Researcher: The target is a DUF1492 domain-containing protein from Acidaminococcus.

Target sequence: MKQEMTGRALLEEVKHARQHLNVLKDELREQRSMLDGIRAIVYDGIHVSGGVSRDVADGIDALERKKLEICNEWVRLVNKRAQVQALIARMTKQEHKDLLIERYINCKRWEDVSRAMNYDQRWLFRLHEKAIKEFEKICNENTP

Starting minibinder: MTDKEEARKIVKRLKELEPYFKDELKEPVRKIVKVLEKYSYNEDEPDWPEGEYEWLFVLSDSIIEDAAAKQ

This is the structural model for those sequences.
């Protein structure tokens, strides 16, 4: 199989997958809350016409689709993240490792990374460039 | 309770209920179980980021509720 993925693209994929999972999780919670509210109305003995019955069926269908999305995305994240963490562990410069973990594994915004590492943003972006170069060197030496 | 102990509990529940999952969920759940087994029985696997088990429990409870309703 021919599939070229740069080290930067791999890092971005892991970060984006976690962000996507957080959105899906929030959507699942909201859809469940809405379905529970509809069920409570029926439980209180309020008879409703076919419109509410369709809303319950639609709600169940939406929950099922969301669970499948989360399952697939979660498996993708765990596999990719394990790959990235193993590659980061092979890096030698601790500052590079710390930056990549904060940005891509912990998914922090650049402002939060700057604060956590006590660097101004100009220095942080230069460090990030160097960290990516080291990471990509590791990727090229031994593709997992 | 450690994260690995929680993962082992989830694996046990998912395996017990697998026959009752909807067909389209069976393969994704099997993949999840394989990943969780590798993680929970191999101490060399990296720890997961904080908070990952919170949403995993939400997902697991939803899947288990559906399977239990179909028994």
């Amino acid at each position: 199989m021919k599939q070229e993925m740069t080290g930067r693209a791999l890092l971005e994929e892991v970060k984006h997958a976690r962000q996507h999972l957080n959105v899906l999780k929030d959507e699942l919670r909201e859809q469940r809350s809405m379905l529970d509210g509809i069920r409570a109305i029926v439980y209180d003995g309020i008879h409703v016409s076919g419109g509410v019955s369709r809303d319950v069926a639609d709600g169940i269908d939406a929950l099922e689709r969301k669970k499948l999305e989360i399952c697939n995305e979660w498996v993708r994240l765990v596999n990719k993240r394990a790959q990235v963490q193993a590659l980061i562990a092979r890096m030698t410069k601790q500052e590079h490792k710390d930056l990549l973990i904060e940005r891509y594994i912990n998914c922090k915004r650049w402002e939060d990374v700057s604060r956590a590492m006590n660097y101004d943003q100009r220095w942080l972006f230069r460090l990030h460039e160097k960290a990516i170069k080291e990471f990509e060197k590791i990727c090229n030496e031994n593709t997992p | 309770m450690t994260d690995k102990e929680e993962a082992r509990k989830i694996v046990k529940r998912l395996k017990e209920l697998e026959p009752y999952f909807k067909d389209e969920l069976k393969e994704p759940v099997r993949k999840i179980v394989k990943v969780l087994e590798k993680y929970s029985y191999n101490e060399d696997e990296p720890d997961w980021p904080e908070g990952e088990y919170e949403w995993l429990f939400v997902l697991s409870d939803s899947i288990i509720e559906d399977a239990a309703a179909k028994q």

Modeller: All structures and binding outcomes here are computed, and none has experimental support.

Researcher: Say what L56V+S62D, in the binder's third helix, does to the interaction with the target.

Modeller: The starting design has no reliable placement on the target, so what Leu56 and Ser62 touch is unknown. The predicted interaction hardly changes. A shorter hydrophobic side chain and an added negative charge leave the placement unresolved, and the start remains the incumbent.

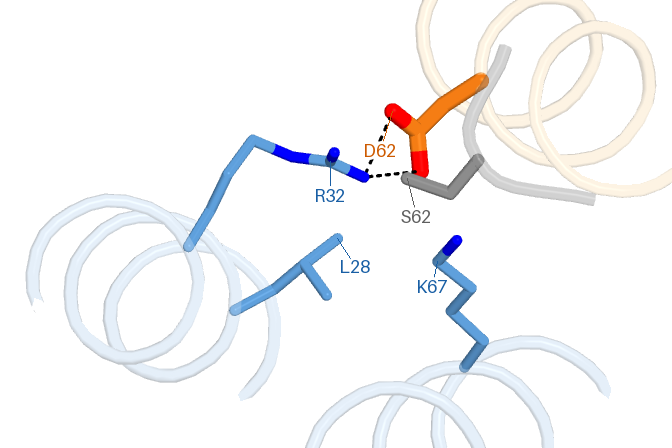
S62D is shown with target Leu28, Arg32 and Lys67, with the old side chain gray, the new one orange and target residues blue. Dashes in these pictures mark polar contacts in a single prediction; the text follows the consensus of the predictions, so the two can differ.

Researcher: In which direction does V58D+D66Y, in the same helix, push binding?

Modeller: Neither Val58 nor Asp66 has known partners. Predicted binding goes down, so the start stays. The mutant moves a negative charge along the helix and adds a ring, but no trustworthy contacts explain the loss.

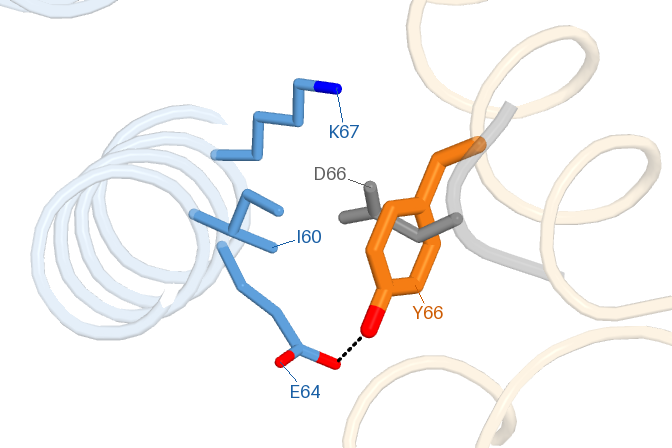
D66Y is shown with target Ile60, Glu64 and Lys67.

Researcher: Should E52I+I63Y be avoided?

Modeller: Glu52 and Ile63, also in the third helix, have no assignable contacts. Yes, predicted binding drops. Either the lost charge or the added bulk could be responsible, and the pose remains uncertain.

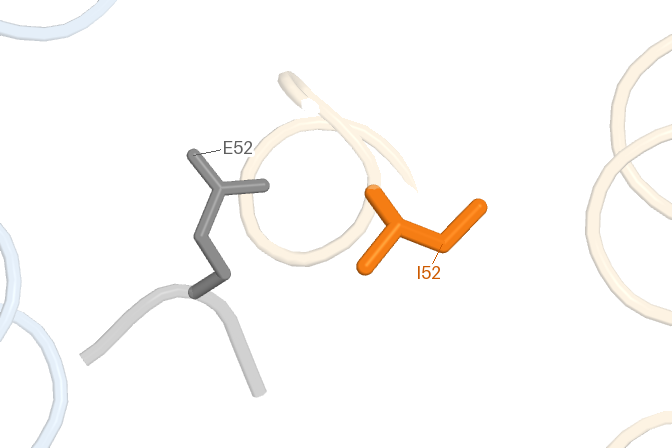
E52I is shown with the old binder laid onto the new pose and no target residue close enough to draw.

Researcher: Does K22R+L36F leave the target bound more firmly than the incumbent does?

Modeller: Binder Lys22 sits in a loop and Leu36 in the second helix, their partners unknown. No, it is predicted to bind about as firmly, and neither substitution is kept. Both preserve the side chain's general character, which may be why little changes.

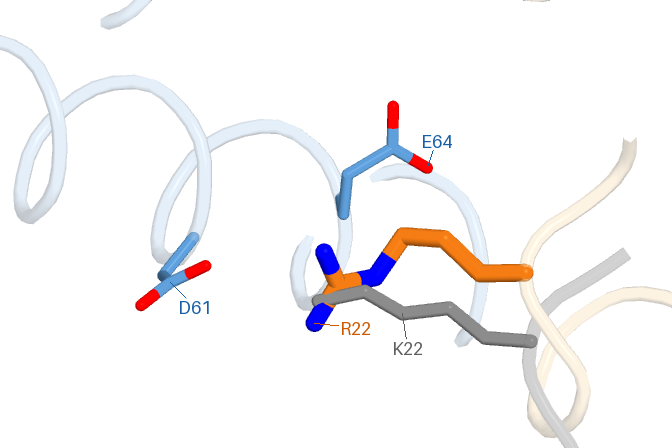
K22R is shown with target Asp61 and Glu64.

Researcher: I only have budget for mutants that improve binding. Does L25V+D66Y qualify?

Modeller: Binder Leu25, in the second helix, is as hard to place as Asp66. The mutant doesn't qualify; predicted binding goes down. Both mutants carrying D66Y fare worse, which casts suspicion on it, but neither isolates it or gives a dependable pose.

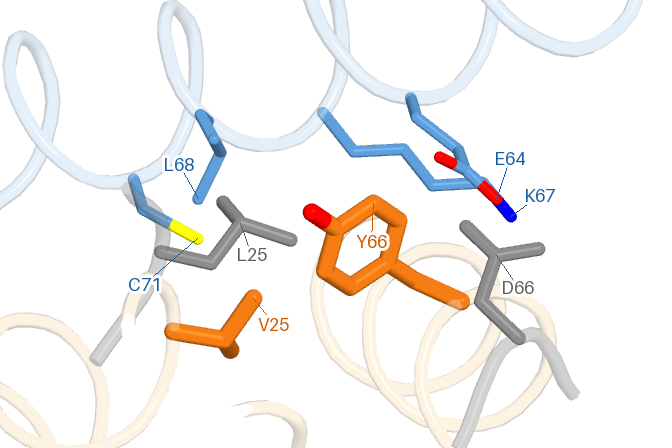
D66Y and L25V are shown with target Glu64, Lys67, Leu68 and Cys71.

Researcher: Is L25V+E52D expected to keep, gain or lose binding?

Modeller: The contacts of Leu25 and Glu52 are undetermined. It is expected to lose binding, leaving the start in place. Each substitution shortens a side chain while keeping its chemistry, so reach may matter, though no reliable structure confirms that.

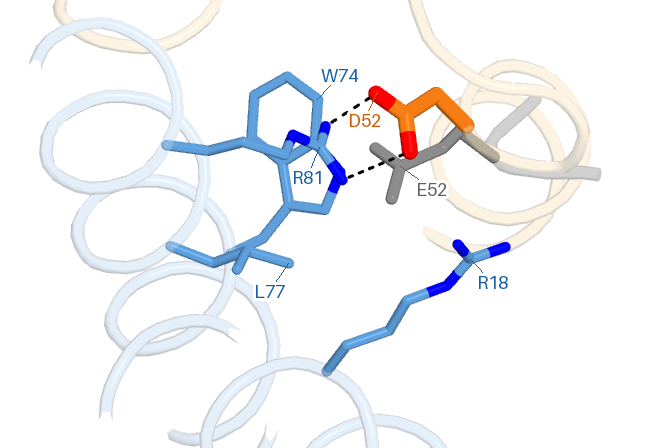
E52D is shown with target Arg18, Trp74, Leu77 and Arg81.

Researcher: Say what K31R+V58L does to the interaction.

Modeller: Lys31 and Val58, in the binder's second and third helices, have no established partners. The predicted interaction holds about level. These conservative changes leave the pose unsettled and are not carried forward.

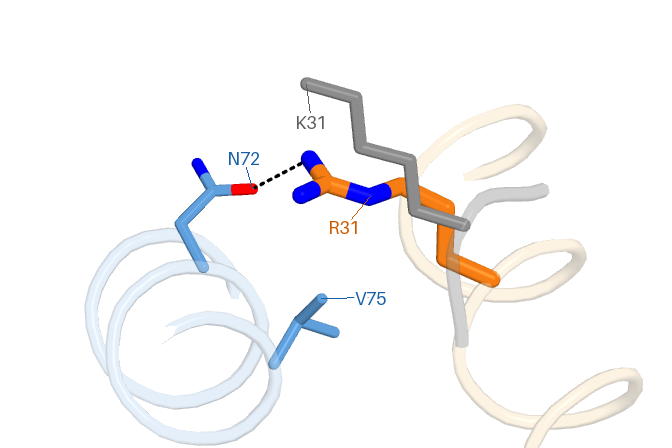
K31R is shown with target Asn72 and Val75.

Researcher: Which way does K22P+I32V push binding?

Modeller: Loop residue Lys22 and second-helix Ile32 have no defined contacts in the incumbent. Predicted binding goes up, and this mutant becomes the incumbent. It has a credible pose, with Pro22 against target Glu64 and Val32 against target Cys71 and Trp74. Proline may stiffen the loop, and the smaller valine may fit better beside the tryptophan, but their contributions cannot be separated.

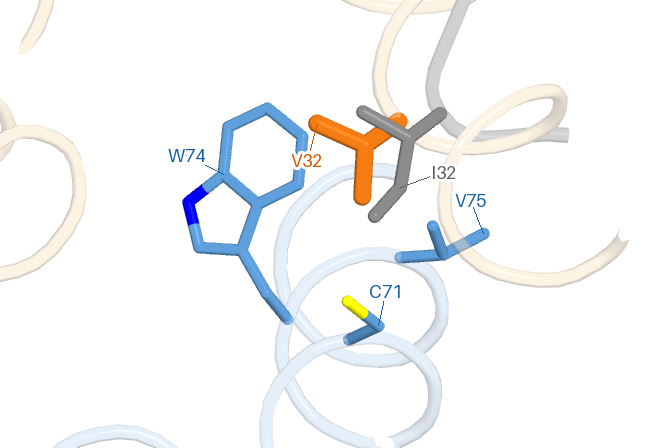
I32V is shown with target Cys71, Trp74 and Val75.

Researcher: Should W48L+L56V be avoided?

Modeller: Binder Trp48, in a loop, and Leu56 both rest on target Trp74. No, the pair boosts predicted binding and is carried forward.

Leu48 and Val56 still touch Trp74, while binder Pro28 and Lys31 gain contacts with target Asn72 and Val75, respectively. Binder Glu24 no longer sits near the like charge of target Glu64, although hydrogen bonds to target Trp74 and Arg32 are lost. Smaller side chains around the tryptophan may let the second helix settle closer. The earlier neutral mutant containing L56V has a different partner and background, so it cannot assign the credit.

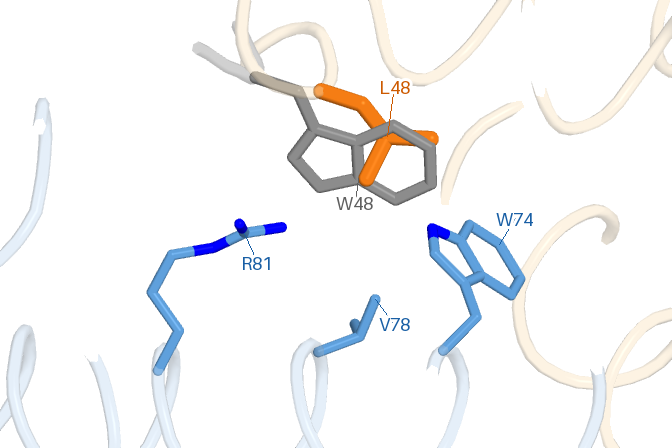
W48L is shown with target Trp74, Val78 and Arg81.

Researcher: I'm curious whether L36E+E52T holds the target more firmly than the incumbent.

Modeller: Leu36 lies against target Trp74, and Glu52 forms a salt bridge with target Arg81. No, it is predicted to hold far less firmly. The binder shifts, with Glu36 taking over the bridge and Thr52 only grazing target Arg18 and Arg81. New contacts form, but binder Pro28 leaves target Leu68 and Asn72, and binder Val32 leaves target Cys71. A relocated salt bridge apparently cannot make up for disturbed hydrophobic packing.

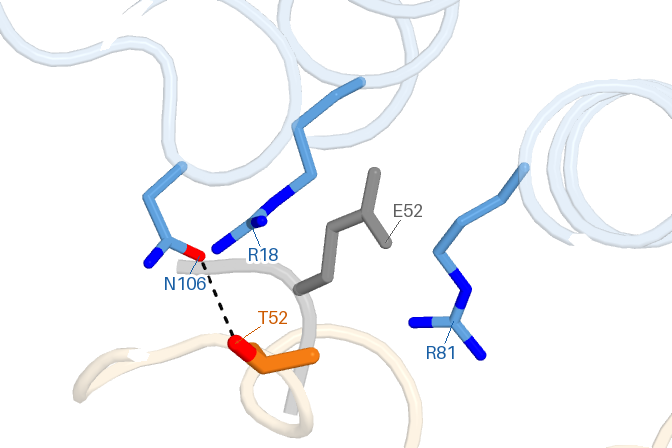
E52T is shown with target Arg18, Arg81 and Asn106, the old binder laid onto the new pose.

Researcher: Does P22H+L59Y qualify for a budget reserved for improved binding?

Modeller: Pro22 touches target Glu64, and third-helix Leu59 touches target Lys67. It doesn't; predicted binding falls steeply. His22 scarcely reaches Glu64, while Tyr59 contacts target Lys67, Ile70 and Cys71 and hydrogen bonds to the Lys67 backbone. Those added contacts don't explain the fall. Losing proline's rigidity or placing a hydroxyl in a largely nonpolar patch might.

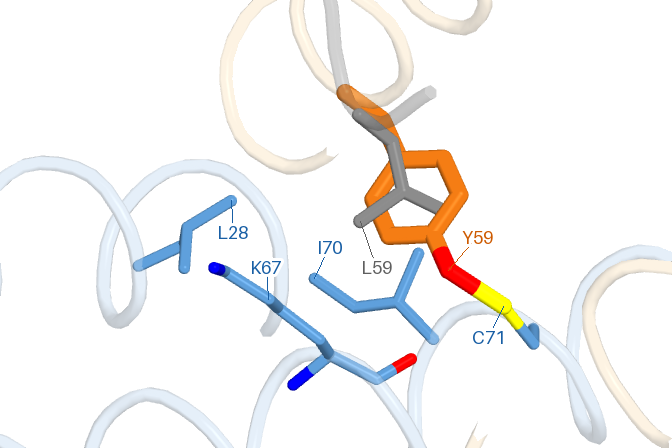
L59Y is shown with target Leu28, Lys67, Ile70 and Cys71.

Researcher: Would P22R+V56Y be expected to keep, gain or lose binding?

Modeller: Pro22 again starts against target Glu64, with Val56 against target Trp74. The mutant is expected to lose binding, so the incumbent stands. Arg22 forms salt bridges with target Asp61 and Glu64, and Tyr56 adds a hydrogen bond to Trp74. These look favorable, so the cost may lie in a looser loop or crowding beside the tryptophan.

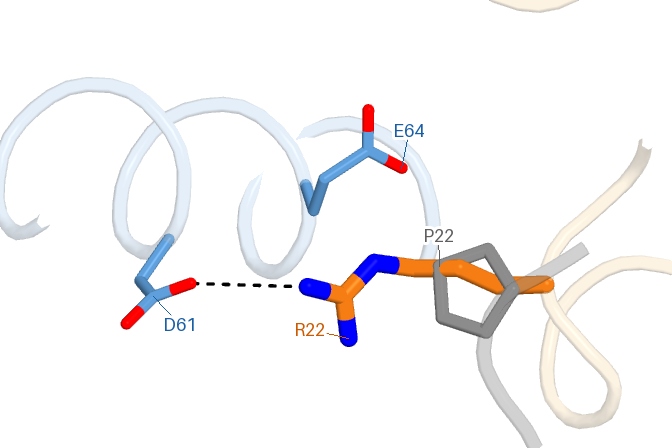
P22R is shown with target Asp61 and Glu64.

Researcher: Say what L25E+P49K does to the interaction.

Modeller: Leu25 leans on target Leu68, and loop residue Pro49 on target Arg81. The predicted interaction loosens greatly, and the binder can no longer be placed reliably. Glu25 would put a charge against a leucine, and Lys49 a positive charge near an arginine. Either could plausibly disrupt the interface.

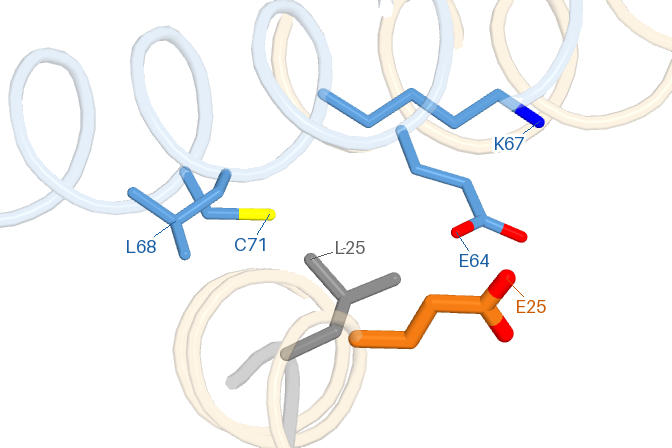
L25E is shown with target Glu64, Lys67, Leu68 and Cys71, the mutant laid onto the earlier design's pose.

Researcher: In which direction does W55I+L59F push binding?

Modeller: In the binder's third helix, Trp55 rests on target Lys25 and Leu59 on target Lys67. Predicted binding goes sharply upward, making this the incumbent.

Ile55 fits against target Leu21, Asn22 and Lys25, and Phe59 against target Ile70, Cys71 and Trp74. Binder Glu52 gains packing and a hydrogen bond with Trp74, and binder Glu54 gains a salt bridge with target Arg29. Less bulk at 55 and a nonpolar ring at 59 may together seat the helix better across both target patches. Phenylalanine also lacks the hydroxyl of the earlier tyrosine, though neither is tested alone.

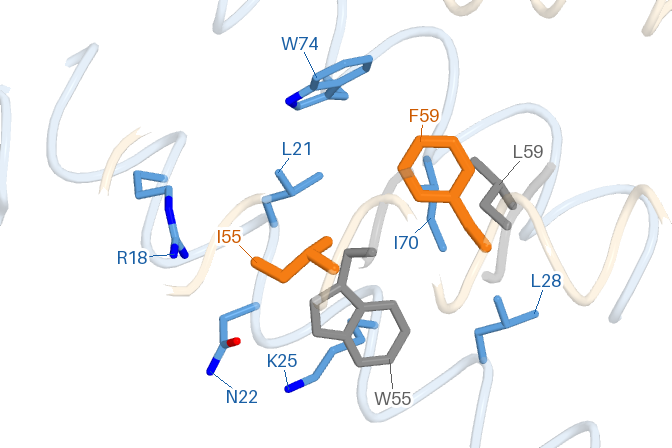
W55I and L59F are shown with target Arg18, Leu21, Asn22, Lys25, Leu28, Ile70 and Trp74.

Researcher: Should V35I+I55F be avoided?

Modeller: Second-helix Val35 touches target Trp74 and Val78, while Ile55 touches target Leu21, Asn22 and Lys25. Yes, predicted binding drops heavily. Ile35 additionally reaches target Val75, and Phe55 reaches target Arg18 and Trp74. However, binder Leu48 and Phe59 lose Trp74, and binder Val58 loses target Arg29. The larger side chains probably crowd their neighbors out of position.

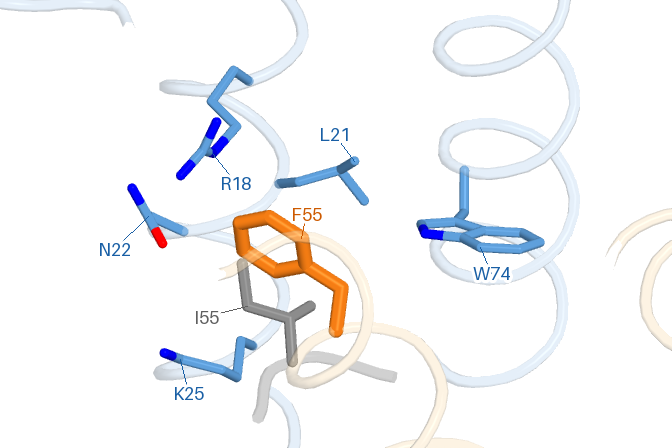
I55F is shown with target Arg18, Leu21, Asn22, Lys25 and Trp74.

Researcher: Does K31T+E52K leave the target more firmly bound than the incumbent does?

Modeller: Lys31 lies against target Val75. Glu52 forms salt bridges with target Arg18 and Arg81 and a hydrogen bond with target Trp74. No, the modelled hold is far weaker, and no dependable pose remains. Reversing the charge between two arginines is a likely cause, although shortening residue 31 may contribute.

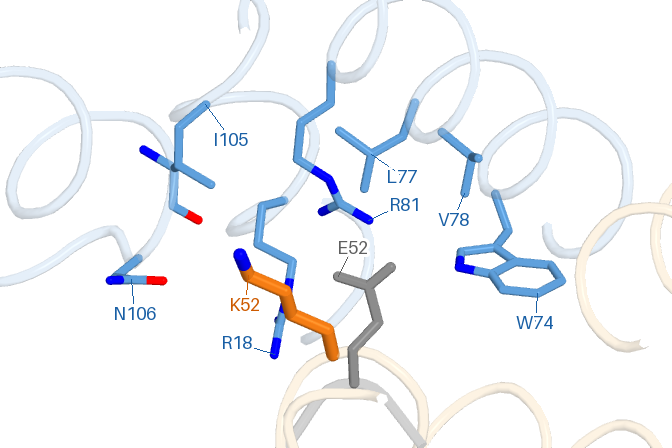
E52K is shown with target Arg18, Trp74, Leu77, Val78, Arg81, Ile105 and Asn106, the mutant laid onto the earlier design's pose.

Researcher: Which design ranks highest overall?

Modeller: The one carrying K22P+I32V+W48L+W55I+L56V+L59F. It has a confidently modelled interface and is predicted to bind far better than the start.

Its sequence is: MTDKEEARKIVKRLKELEPYFPDELKEPVRKVVKVLEKYSYNEDEPDLPEGEYEIVFVFSDSIIEDAAAKQ

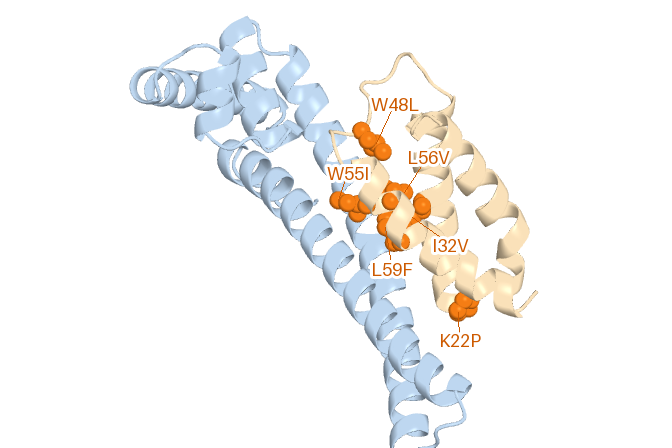
The whole final complex is shown with the target pale blue, the binder pale orange and side chains that differ from the start as orange spheres.

Researcher: What does this target want from a binder?

Modeller: The predictions favor closely fitted nonpolar side chains around target Trp74, supplied by binder Val32, Val35, Leu36, Leu48, Val56 and Phe59. Beside that cluster, they favor binder Ile55 against target Leu21, binder Leu25 against target Leu68, and proline in the loop at 22.

Acidic side chains complement the target's positive charges. Binder Glu52 bridges target Arg18 and Arg81, binder Glu54 pairs with target Arg29, and binder Asp66 with target Arg32 and Lys67. Every mutant replacing Glu52 or Asp66 ranks lower.

The predictions disfavor negative charges at binder positions 25 and 36, aromatic bulk at 55, and tyrosine at 56 or 59, even where a larger residue makes extra contacts. Because the substitutions all come in pairs, each preference at a single position remains an inference.